# Interface substitutions in a helical minibinder against a DUF2383 domain-containing protein

## The starting complex

The target is a DUF2383 domain-containing protein from Eubacteriales, and the binder is a minibinder of 94 residues. The structures and the effects of every substitution are computed from modelled interfaces, not measured by experiment.

Target sequence: MEKITDRTPSEALNDNLKGLYMGMDIFKRYEKKCKSNDLKNLLNDVINLYSKEACELSSKISALGDSPALNVGILGKASEAIYNIKTVTADTDSEILEESIKAFKTGIIMFQKFLHEKEDQLDKESIDLVKNMIQENEELSKKLNEYSSPHQANFF

Starting design: NLDEAVKKLLEQIDKLFEILKELPRDAKKFLLYFMIFFFKDDDDEDFDDLAEEFEKLVDSEDEDDEEEFEEFLKKFKKHLKKKLKKALKKKLKK

Backbone model:
């Protein structure tokens, strides 16, 4: 039995791009809900990183001769429902930060799974791009974890 | 107040799974992976088992997996409802 469901490099990169748009939608909702300006600024750092990464993926997809996804698409309804579920139990800035850290770590896991599954099908430039994105996300993840430390001076 | 919060939570979970049912196959797989990891706590071994079960379903080349996939969705939805309802009750009582 052989069923080939090969995705082109562009199609695979577009799946990650849609994931970035979904992540941006979730973090924008958390940023609007939280009250501390310091937390809002931190969440905007996440949104800006995702926007930069979306631009990089879009440019790579265009360079491959294909059309990058322009928005979250059908996943936007899901991101709203997920946000509504999470915010039933996450009201305070501390709770929003905890959920934001989990959401960001989930995004890193999704990039890592993508790389693991598609590495043999991607060109070297795309592999290096995704590896760099993972590294940048891991660096920002450390910043988020440090902000949640009880020794942080800028409390809510 | 607690009863209303639990009802709202369960309604949102139902809505999420209805959205999931309507998604194309690739979007459905992406969303399920996201949900498994995003709703998982660090010490939730049941979610580790669910993630492993889902990876077996995704890696399967058997096109007749619809029954197993539907059973997975029911199992996942049930577990998610139980887990989040318990978490909500803990939060509001404490």
């Amino acid at each position: 039995m052989e069923k080939i469901t090969d995705r082109t490099p562009s199609e695979a990169l577009n799946d990650n791009l849609k994931g970035l748009y979904m992540g941006m939608d979730i973090f924008k909702r958390y940023e609007k809900k939280c009250k501390s300006n310091d937390l809002k600024n931190l969440l905007n750092d996440v949104i800006n990183l995702y926007s930069k990464e979306a631009c990089e993926l879009s440019s790579k997809i265009s360079a491959l001769g294909d059309s990058p996804a322009l928005n979250v698409g059908i996943l936007g309804k899901a991101s709203e429902a997920i946000y509504n579920i999470k915010t039933v139990t996450a009201d305070t800035d501390s709770e929003i930060l905890e959920e934001s850290i989990k959401a960001f770590k989930t995004g890193i896991i999704m990039f890592q799974k993508f790389l693991h599954e598609k590495e043999d099908q991607l060109d070297k430039e795309s592999i290096d791009l995704v590896k760099n994105m993972i590294q940048e996300n891991e660096e920002l993840s450390k910043k988020l974890n440090e902000y949640s430390s009880p020794h942080q001076a800028n409390f809510f | 107040n607690l009863d209303e919060a639990v009802k709202k939570l369960l309604e949102q979970i139902d809505k999420l799974f209805e959205i999931l049912k309507e998604l194309p196959r690739d979007a459905k797989k992406f969303l399920l992976y996201f949900m498994i990891f995003f709703f998982k706590d660090d010490d939730d071994e049941d979610f580790d088992d669910l993630a492993e079960e889902f990876e077996k379903l995704v890696d399967s080349e058997d096109e007749d997996d619809e029954e197993e996939f539907e059973e997975f969705l029911k199992k996942f939805k049930k577990h998610l409802k139980k887990k989040l309802k318990k978490a909500l009750k803990k939060k509001l009582k404490k």

In the modelled complex, binder helices 1 and 2 supply most of the contact. Helix 1 places Leu16 and Ile19 against target Ala78 and its neighbors. Helix 2 presents a row of phenylalanines, Phe30, Phe34, Phe37, Phe38 and Phe39, to target residues including Met22, Ile82, Ile85, Thr106 and Met110. Charged pairs lie around this nonpolar center: binder Asp26 with target Arg7, Asp41 with Lys102, Glu55 with Lys113, and Lys91 with Glu95. This design is the first template.

## The aromatic face of helix 2

The first round combines F34A/F39L/K40G/E55A. With these substitutions, the overall complex is predicted to be much more loosely bound, so the template stays. Phe34 sits among target Met22, Ile26, Ile82 and Thr106, while Ala34 keeps only slight contact with Met110. Leu39 still rests on Ile85 and Lys86, but Ala55 loses the salt bridge to Lys113. The small alanine at position 34 probably leaves nonpolar target surface uncovered, though the round does not isolate it.

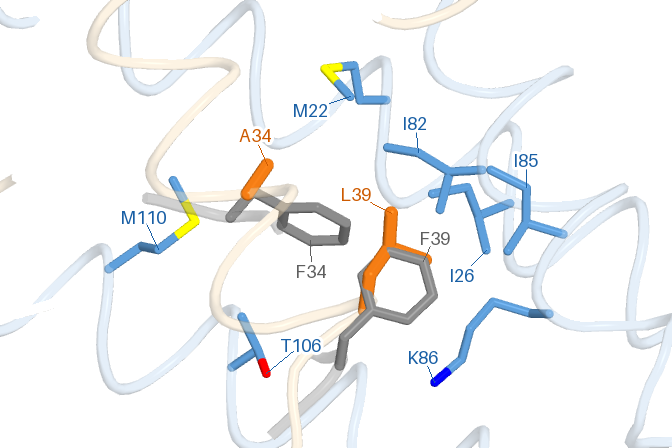
Close-up of F34A and F39L, with the old side chains gray, the new ones orange and target residues including Met22, Ile82, Ile85 and Thr106 blue. The close-ups each come from a single predicted structure, whose polar contacts are dashed; the description keeps to bonds found in a majority of the models.

The next round is Y33F/E61D. My read on the pair: probably no real difference in predicted affinity, and the template is kept. Phe33 touches target Met110 and Lys113 just as Tyr33 does, and Asp61, in a loop, gains contact with Lys3. The tyrosine hydroxyl makes no recorded hydrogen bond to the target, which may be why its removal matters little.

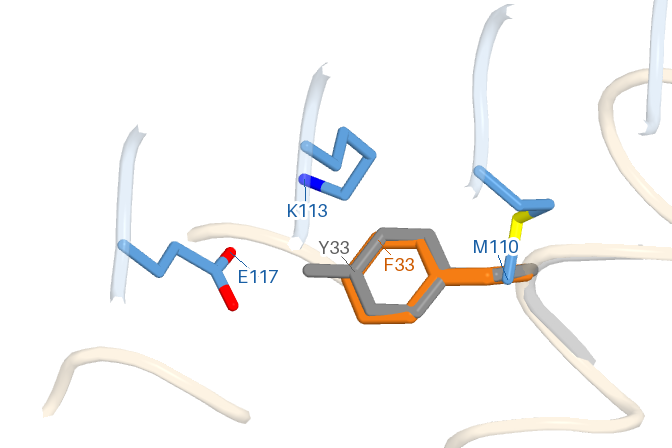
Close-up of Y33F beside target Met110, Lys113 and Glu117.

## Helix 1 and its helix 2 neighbors

This round joins L16W/D26W. Relative to the template, the pair is predicted to strongly disfavor complex formation with the target, and it is not carried forward. Trp16 keeps target Ala78, Ala81 and Ile82 and adds a hydrogen bond to the backbone of Ala78, but loses Ile85. Trp26 gives up the salt bridge to Arg7 for contacts with Arg7, Asp15 and Ile74. The bulk of tryptophan may suit the small alanines beside position 16 poorly, but the contacts alone do not settle the matter.

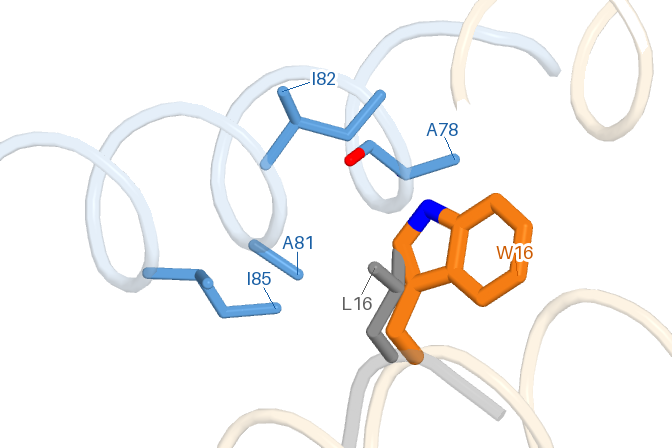
Close-up of L16W beside target Ala78, Ala81, Ile82 and Ile85.

The following round is L16M/F34Y/D41T/E61F. With it, the overall complex is expected to be far more loosely bound, and the template stands. Met16 retains only Ile85 of Leu16's four target neighbors. Tyr34 keeps every contact of Phe34 and adds Met110, while Thr41 loses the salt bridge to Lys102. Phe61, like Glu61, has no lasting contact with the target. The lost charge pair at position 41 is one plausible contributor among several.

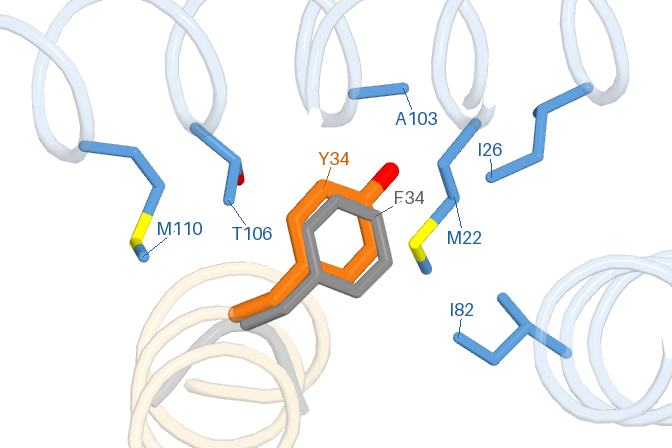
Close-up of F34Y beside target Met22, Ile26, Ile82, Ala103, Thr106 and Met110.

Next comes Q12L/P24N/F39Y/E61M. My read on the set: probably a large loss in predicted affinity, so it is dropped. Leu12 still lies against target Asn84 and Ile85 but cannot replace the hydrogen bond that Gln12 makes to Asn84. Asn24 loses a slight contact with Ile74, Tyr39 keeps Ile85 and Lys86, and Met61 makes no steady contact. The unreplaced polar contact at position 12 may count against the set.

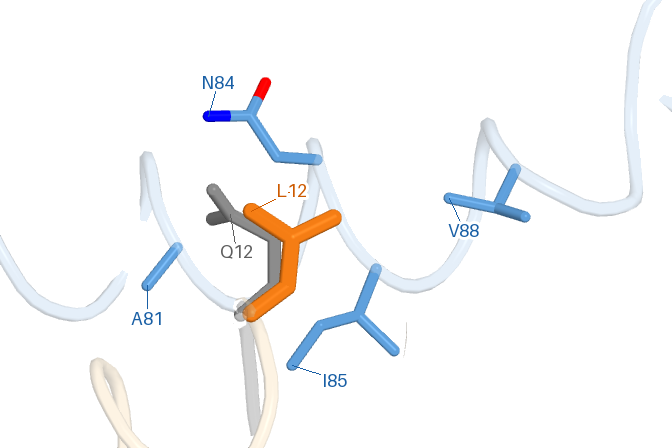
Close-up of Q12L beside target Ala81, Asn84, Ile85 and Val88.

The next round is L9Y/I13Y/D26Q/A27I. Relative to the template, it is predicted to disfavor complex formation by a wide margin, and the template remains. Tyr9 shifts a slight contact from target Ile85 to Asn84, and Tyr13 stays on Ile85. Gln26 loses the salt bridge to Arg7, while Ile27 gains firmer contact with Leu75. Neutral glutamine cannot replace aspartate's charge beside Arg7, a possible part of the decline.

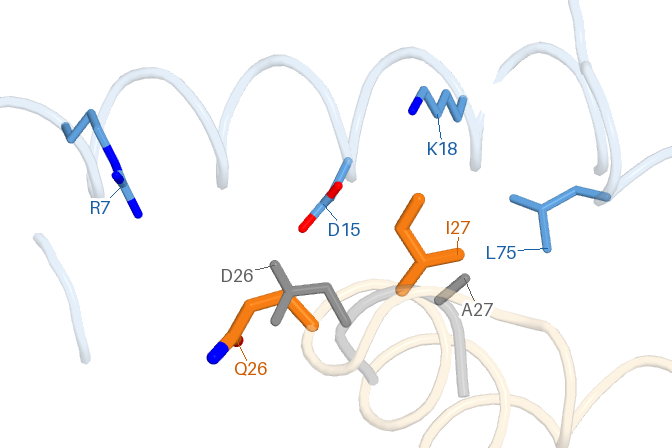
Close-up of D26Q and A27I beside target Arg7, Asp15, Lys18 and Leu75.

## Helix 4 and the helix 3 rim

This round is E63Y/L88Y. With both in place, the overall complex is predicted to be about as tightly bound as before, and the template does not change. Tyr63 loses Glu63's contact with target Lys3, whereas Tyr88 covers Val88 and Thr89 as Leu88 does. The aromatic ring of Tyr88 apparently serves this partly nonpolar patch about as well as leucine.

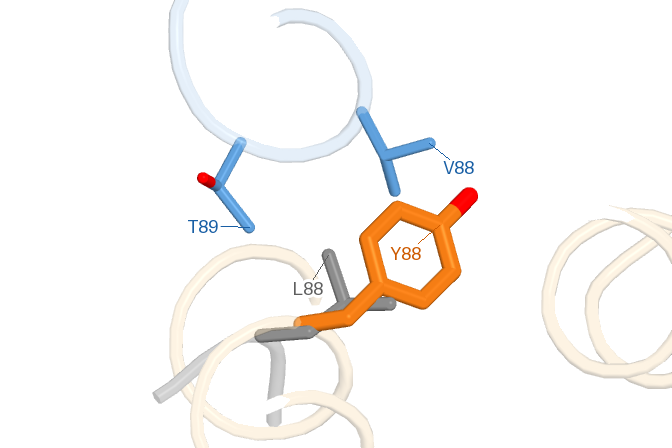
Close-up of L88Y beside target Val88 and Thr89.

The next pair is A27L/E55Q. My read on it: probably a gain in predicted affinity, and the pair becomes the new template. Ala27 has only slight contact with target Leu75; Leu27 rests on Lys18. At position 55, the salt bridge from Glu55 to Lys113 gives way to a hydrogen bond from Gln55. The larger nonpolar side chain at position 27 may help, but the two substitutions are not separated.

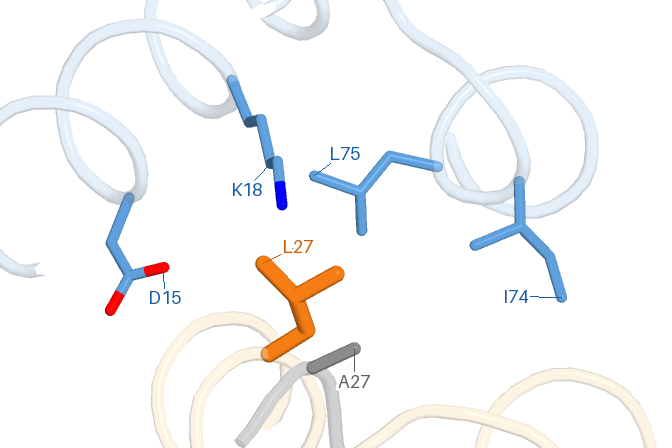
Close-up of A27L beside target Asp15, Lys18, Ile74 and Leu75.

## The middle of helix 2

Against this updated template, the round is F34M/F38Y. Relative to the template, it is predicted to leave complex formation essentially unaffected, and it is not adopted. Met34 keeps target Met22 and Thr106 and reaches Met110, but loses Ile26 and Ile82. Tyr38 retains its surroundings and adds hydrogen bonds to Tyr30 and to the backbone of Glu99. The new polar contacts may offset the poorer coverage by Met34.

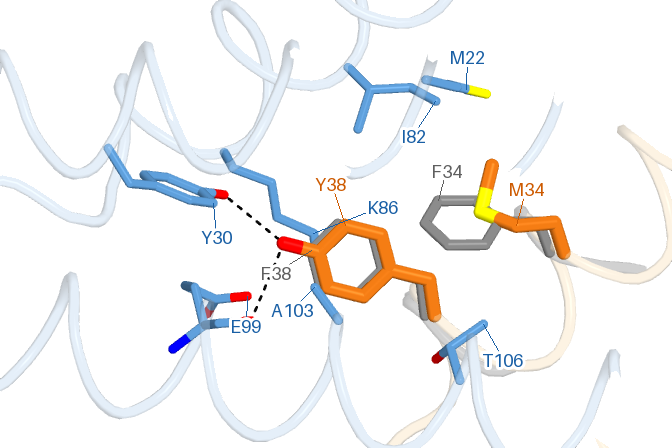
Close-up of F38Y and F34M beside target residues including Met22, Tyr30, Ile82, Glu99 and Thr106.

The next round is I19N/F30M. With these two, the overall complex is predicted to be more loosely bound, and the template stays. Asn19 still touches target Lys77 and Ala78. Phe30 spans Gly19, Met22, Leu75 and Met110, but Met30 keeps only Gly19 and Met110. Losing the aromatic ring at position 30 probably reduces nonpolar coverage, while polar Asn19 may add to the cost.

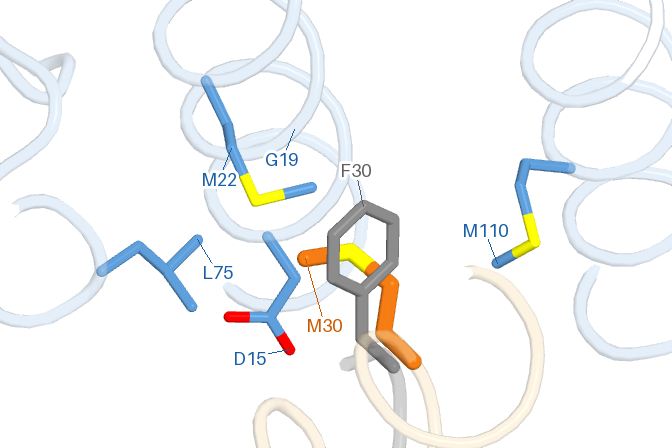
Close-up of F30M beside target Asp15, Gly19, Met22, Leu75 and Met110.

Then comes L9F/D26L/L31Q/F37M. My read on this set: probably a large loss in predicted affinity, so it is set aside. Phe9 extends from target Ile85 to Val88, and Met37 keeps Ile109. Leu26 still touches Arg7 but loses the salt bridge. Leu31 lies against Met22 and Ala78, whereas Gln31 has only slight contacts there. A polar side chain at position 31 is probably a poor match for these nonpolar neighbors.

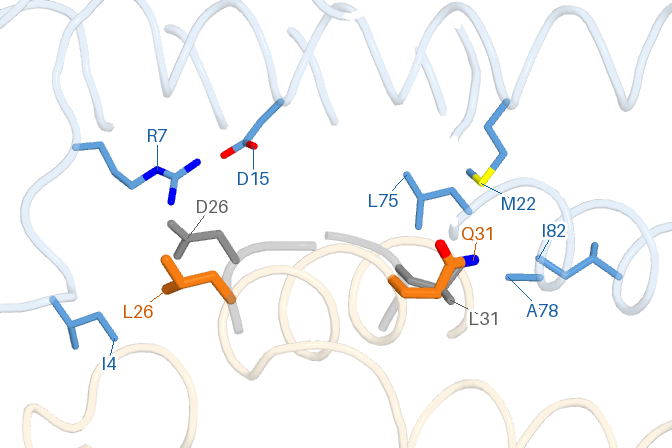
Close-up of L31Q and D26L beside target residues including Arg7, Asp15, Met22, Leu75 and Ala78.

The round after that is I19Q/F34I/L84A/K91R. Relative to the template, it is predicted to disfavor complex formation strongly, and it is rejected. Gln19 keeps target Lys77 and Ala78. Ile34 gains Met110 but loses Ile26 and Ile82, and Ala84 makes only a slight contact with Thr89. Arg91 trades the salt bridge with Glu95 for one with Asp91, and its backbone partner changes from Thr89 to Val88. Replacing the aromatic ring at position 34 may contribute, but the cause is not isolated.

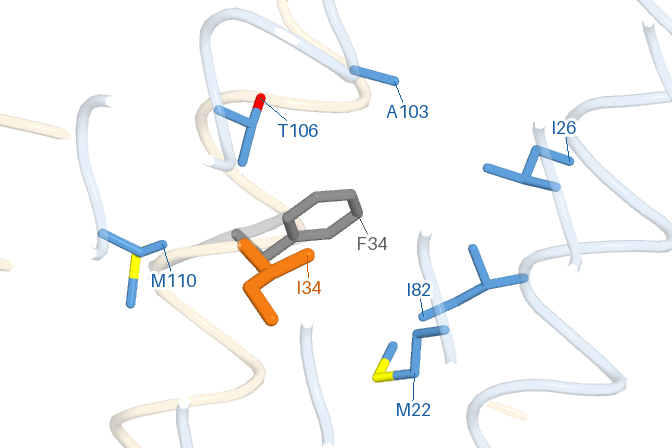
Close-up of F34I beside target Met22, Ile26, Ile82, Ala103, Thr106 and Met110.

## Around Met35

This round combines E22Y/M35F/F39L/D41E. With it, the overall complex is expected to be much more loosely bound, and the template holds. Tyr22 loses Glu22's slight contact with target Ile74, while Phe35 gains contact with Ile82. Leu39 keeps Lys86 but loses Ile85, and Glu41 preserves the salt bridge to Lys102. The smaller, non-aromatic Leu39 probably covers less of the target.

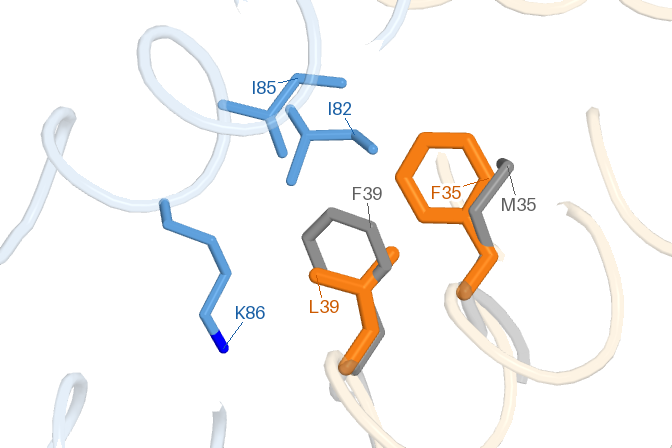
Close-up of F39L and M35F beside target Ile82, Ile85 and Lys86.

Next is L31V/M35K. My read on the pair: probably a large loss in predicted affinity, leaving the template unchanged. Val31 loses Leu31's contacts with target Met22 and Ala78. Met35 touches Ile82 only slightly, but Lys35 comes near Lys113, which carries the same charge. The modelled binder also shifts on the target. Like charges at position 35 may help to displace it.

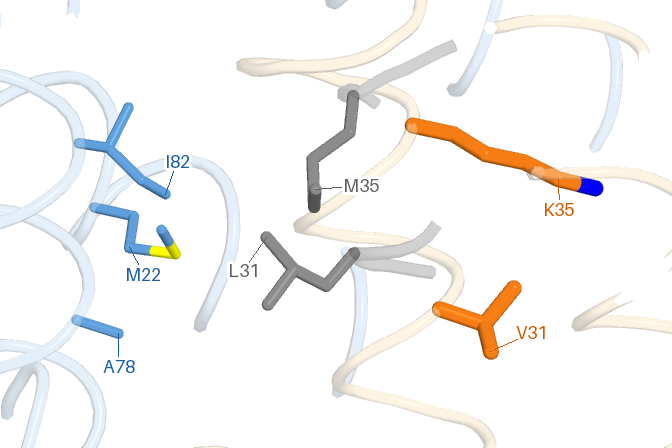
Close-up of L31V and M35K beside target Met22, Ala78 and Ile82.

## The start of helix 2

This round joins D26G/K29E/F30W/A87K. Relative to the template, it is predicted to favor complex formation with the target, and all four substitutions enter the new template. Gly26 replaces the Asp26–Arg7 salt bridge with a backbone-to-backbone hydrogen bond to target Glu2. Lys29 has no lasting contact, while Glu29 touches Lys3 and Ile4 and hydrogen-bonds to the backbone of Ile4. Trp30 keeps Gly19, Met22 and Met110, loses Leu75, and adds Asp15 and Asn16, including a hydrogen bond to Asn16. Lys87 lies near like-charged Lys102. The larger aromatic surface of Trp30 is a plausible contributor, but no variant isolates it.

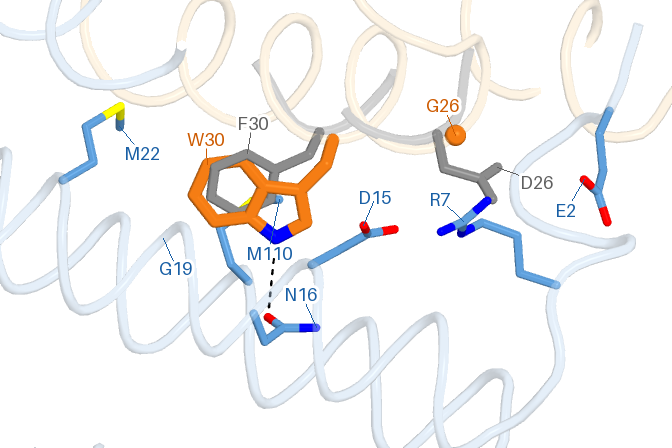
Close-up of F30W and D26G beside target residues including Glu2, Arg7, Asp15, Asn16, Met22 and Met110.

From this template, the round is I19V/E22Q/G26P/D65V. With these changes, the overall complex is predicted to be about as tightly bound, and the template is retained. Val19 keeps target Lys77 and Ala78, and Gln22 keeps its slight contact with Ile74. Pro26 exchanges the backbone hydrogen bond to Glu2 for contact with Arg7. Val65 loses Asp65's salt bridge to Lys3 but rests on Met1. These exchanges may roughly balance.

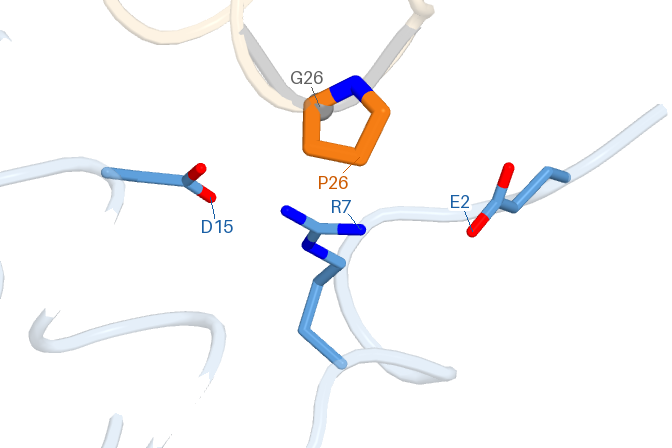
Close-up of G26P beside target Glu2, Arg7 and Asp15.

## The final design

The best design overall is the template carrying A27L/E55Q and D26G/K29E/F30W/A87K. It is predicted to bind better than the starting design.

Final design: NLDEAVKKLLEQIDKLFEILKELPRGLKEWLLYFMIFFFKDDDDEDFDDLAEEFQKLVDSEDEDDEEEFEEFLKKFKKHLKKKLKKKLKKKLKK

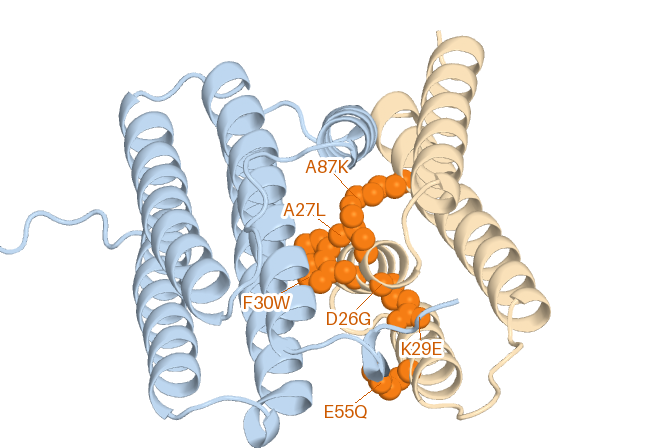
The whole final complex, with the target pale blue, the binder pale orange and the side chains that differ from the start shown as orange spheres.

## What this target wants from a binder

The predictions favor a broad nonpolar face on binder helix 2, set against target Met22, Ile82, Thr106 and Met110. Position 30 looks best served by a large aromatic: tryptophan appears in a favorable set, methionine in an unfavorable one. Position 34 calls for a sizeable nonpolar side chain. Phenylalanine is the safe choice, methionine is tolerated alongside F38Y, and the sets with alanine, isoleucine or tyrosine all fare much worse. Phenylalanine is also the safer choice at position 39, and leucine at position 31, although their replacements were never tested alone.

On helix 1, Leu16 and Gln12 are best left in place, again with the doubt that comes from combined substitutions. Position 19 accepts valine, while the sets bringing polar asparagine or glutamine there do worse.

At the edges, there is more freedom. Tyr33 can lose its hydroxyl, and Leu88 can become tyrosine. The salt bridges from Asp26 and Glu55 are replaceable in the right company, since glycine and glutamine there belong to improved sets. Asp41 facing target Lys102 is worth keeping, but D41E preserves that bridge in a set that still fails, so charge pairing alone is not enough. What to avoid is shrinking the aromatic center, placing polar groups against its nonpolar neighbors, or bringing a positive charge to position 35 near target Lys113.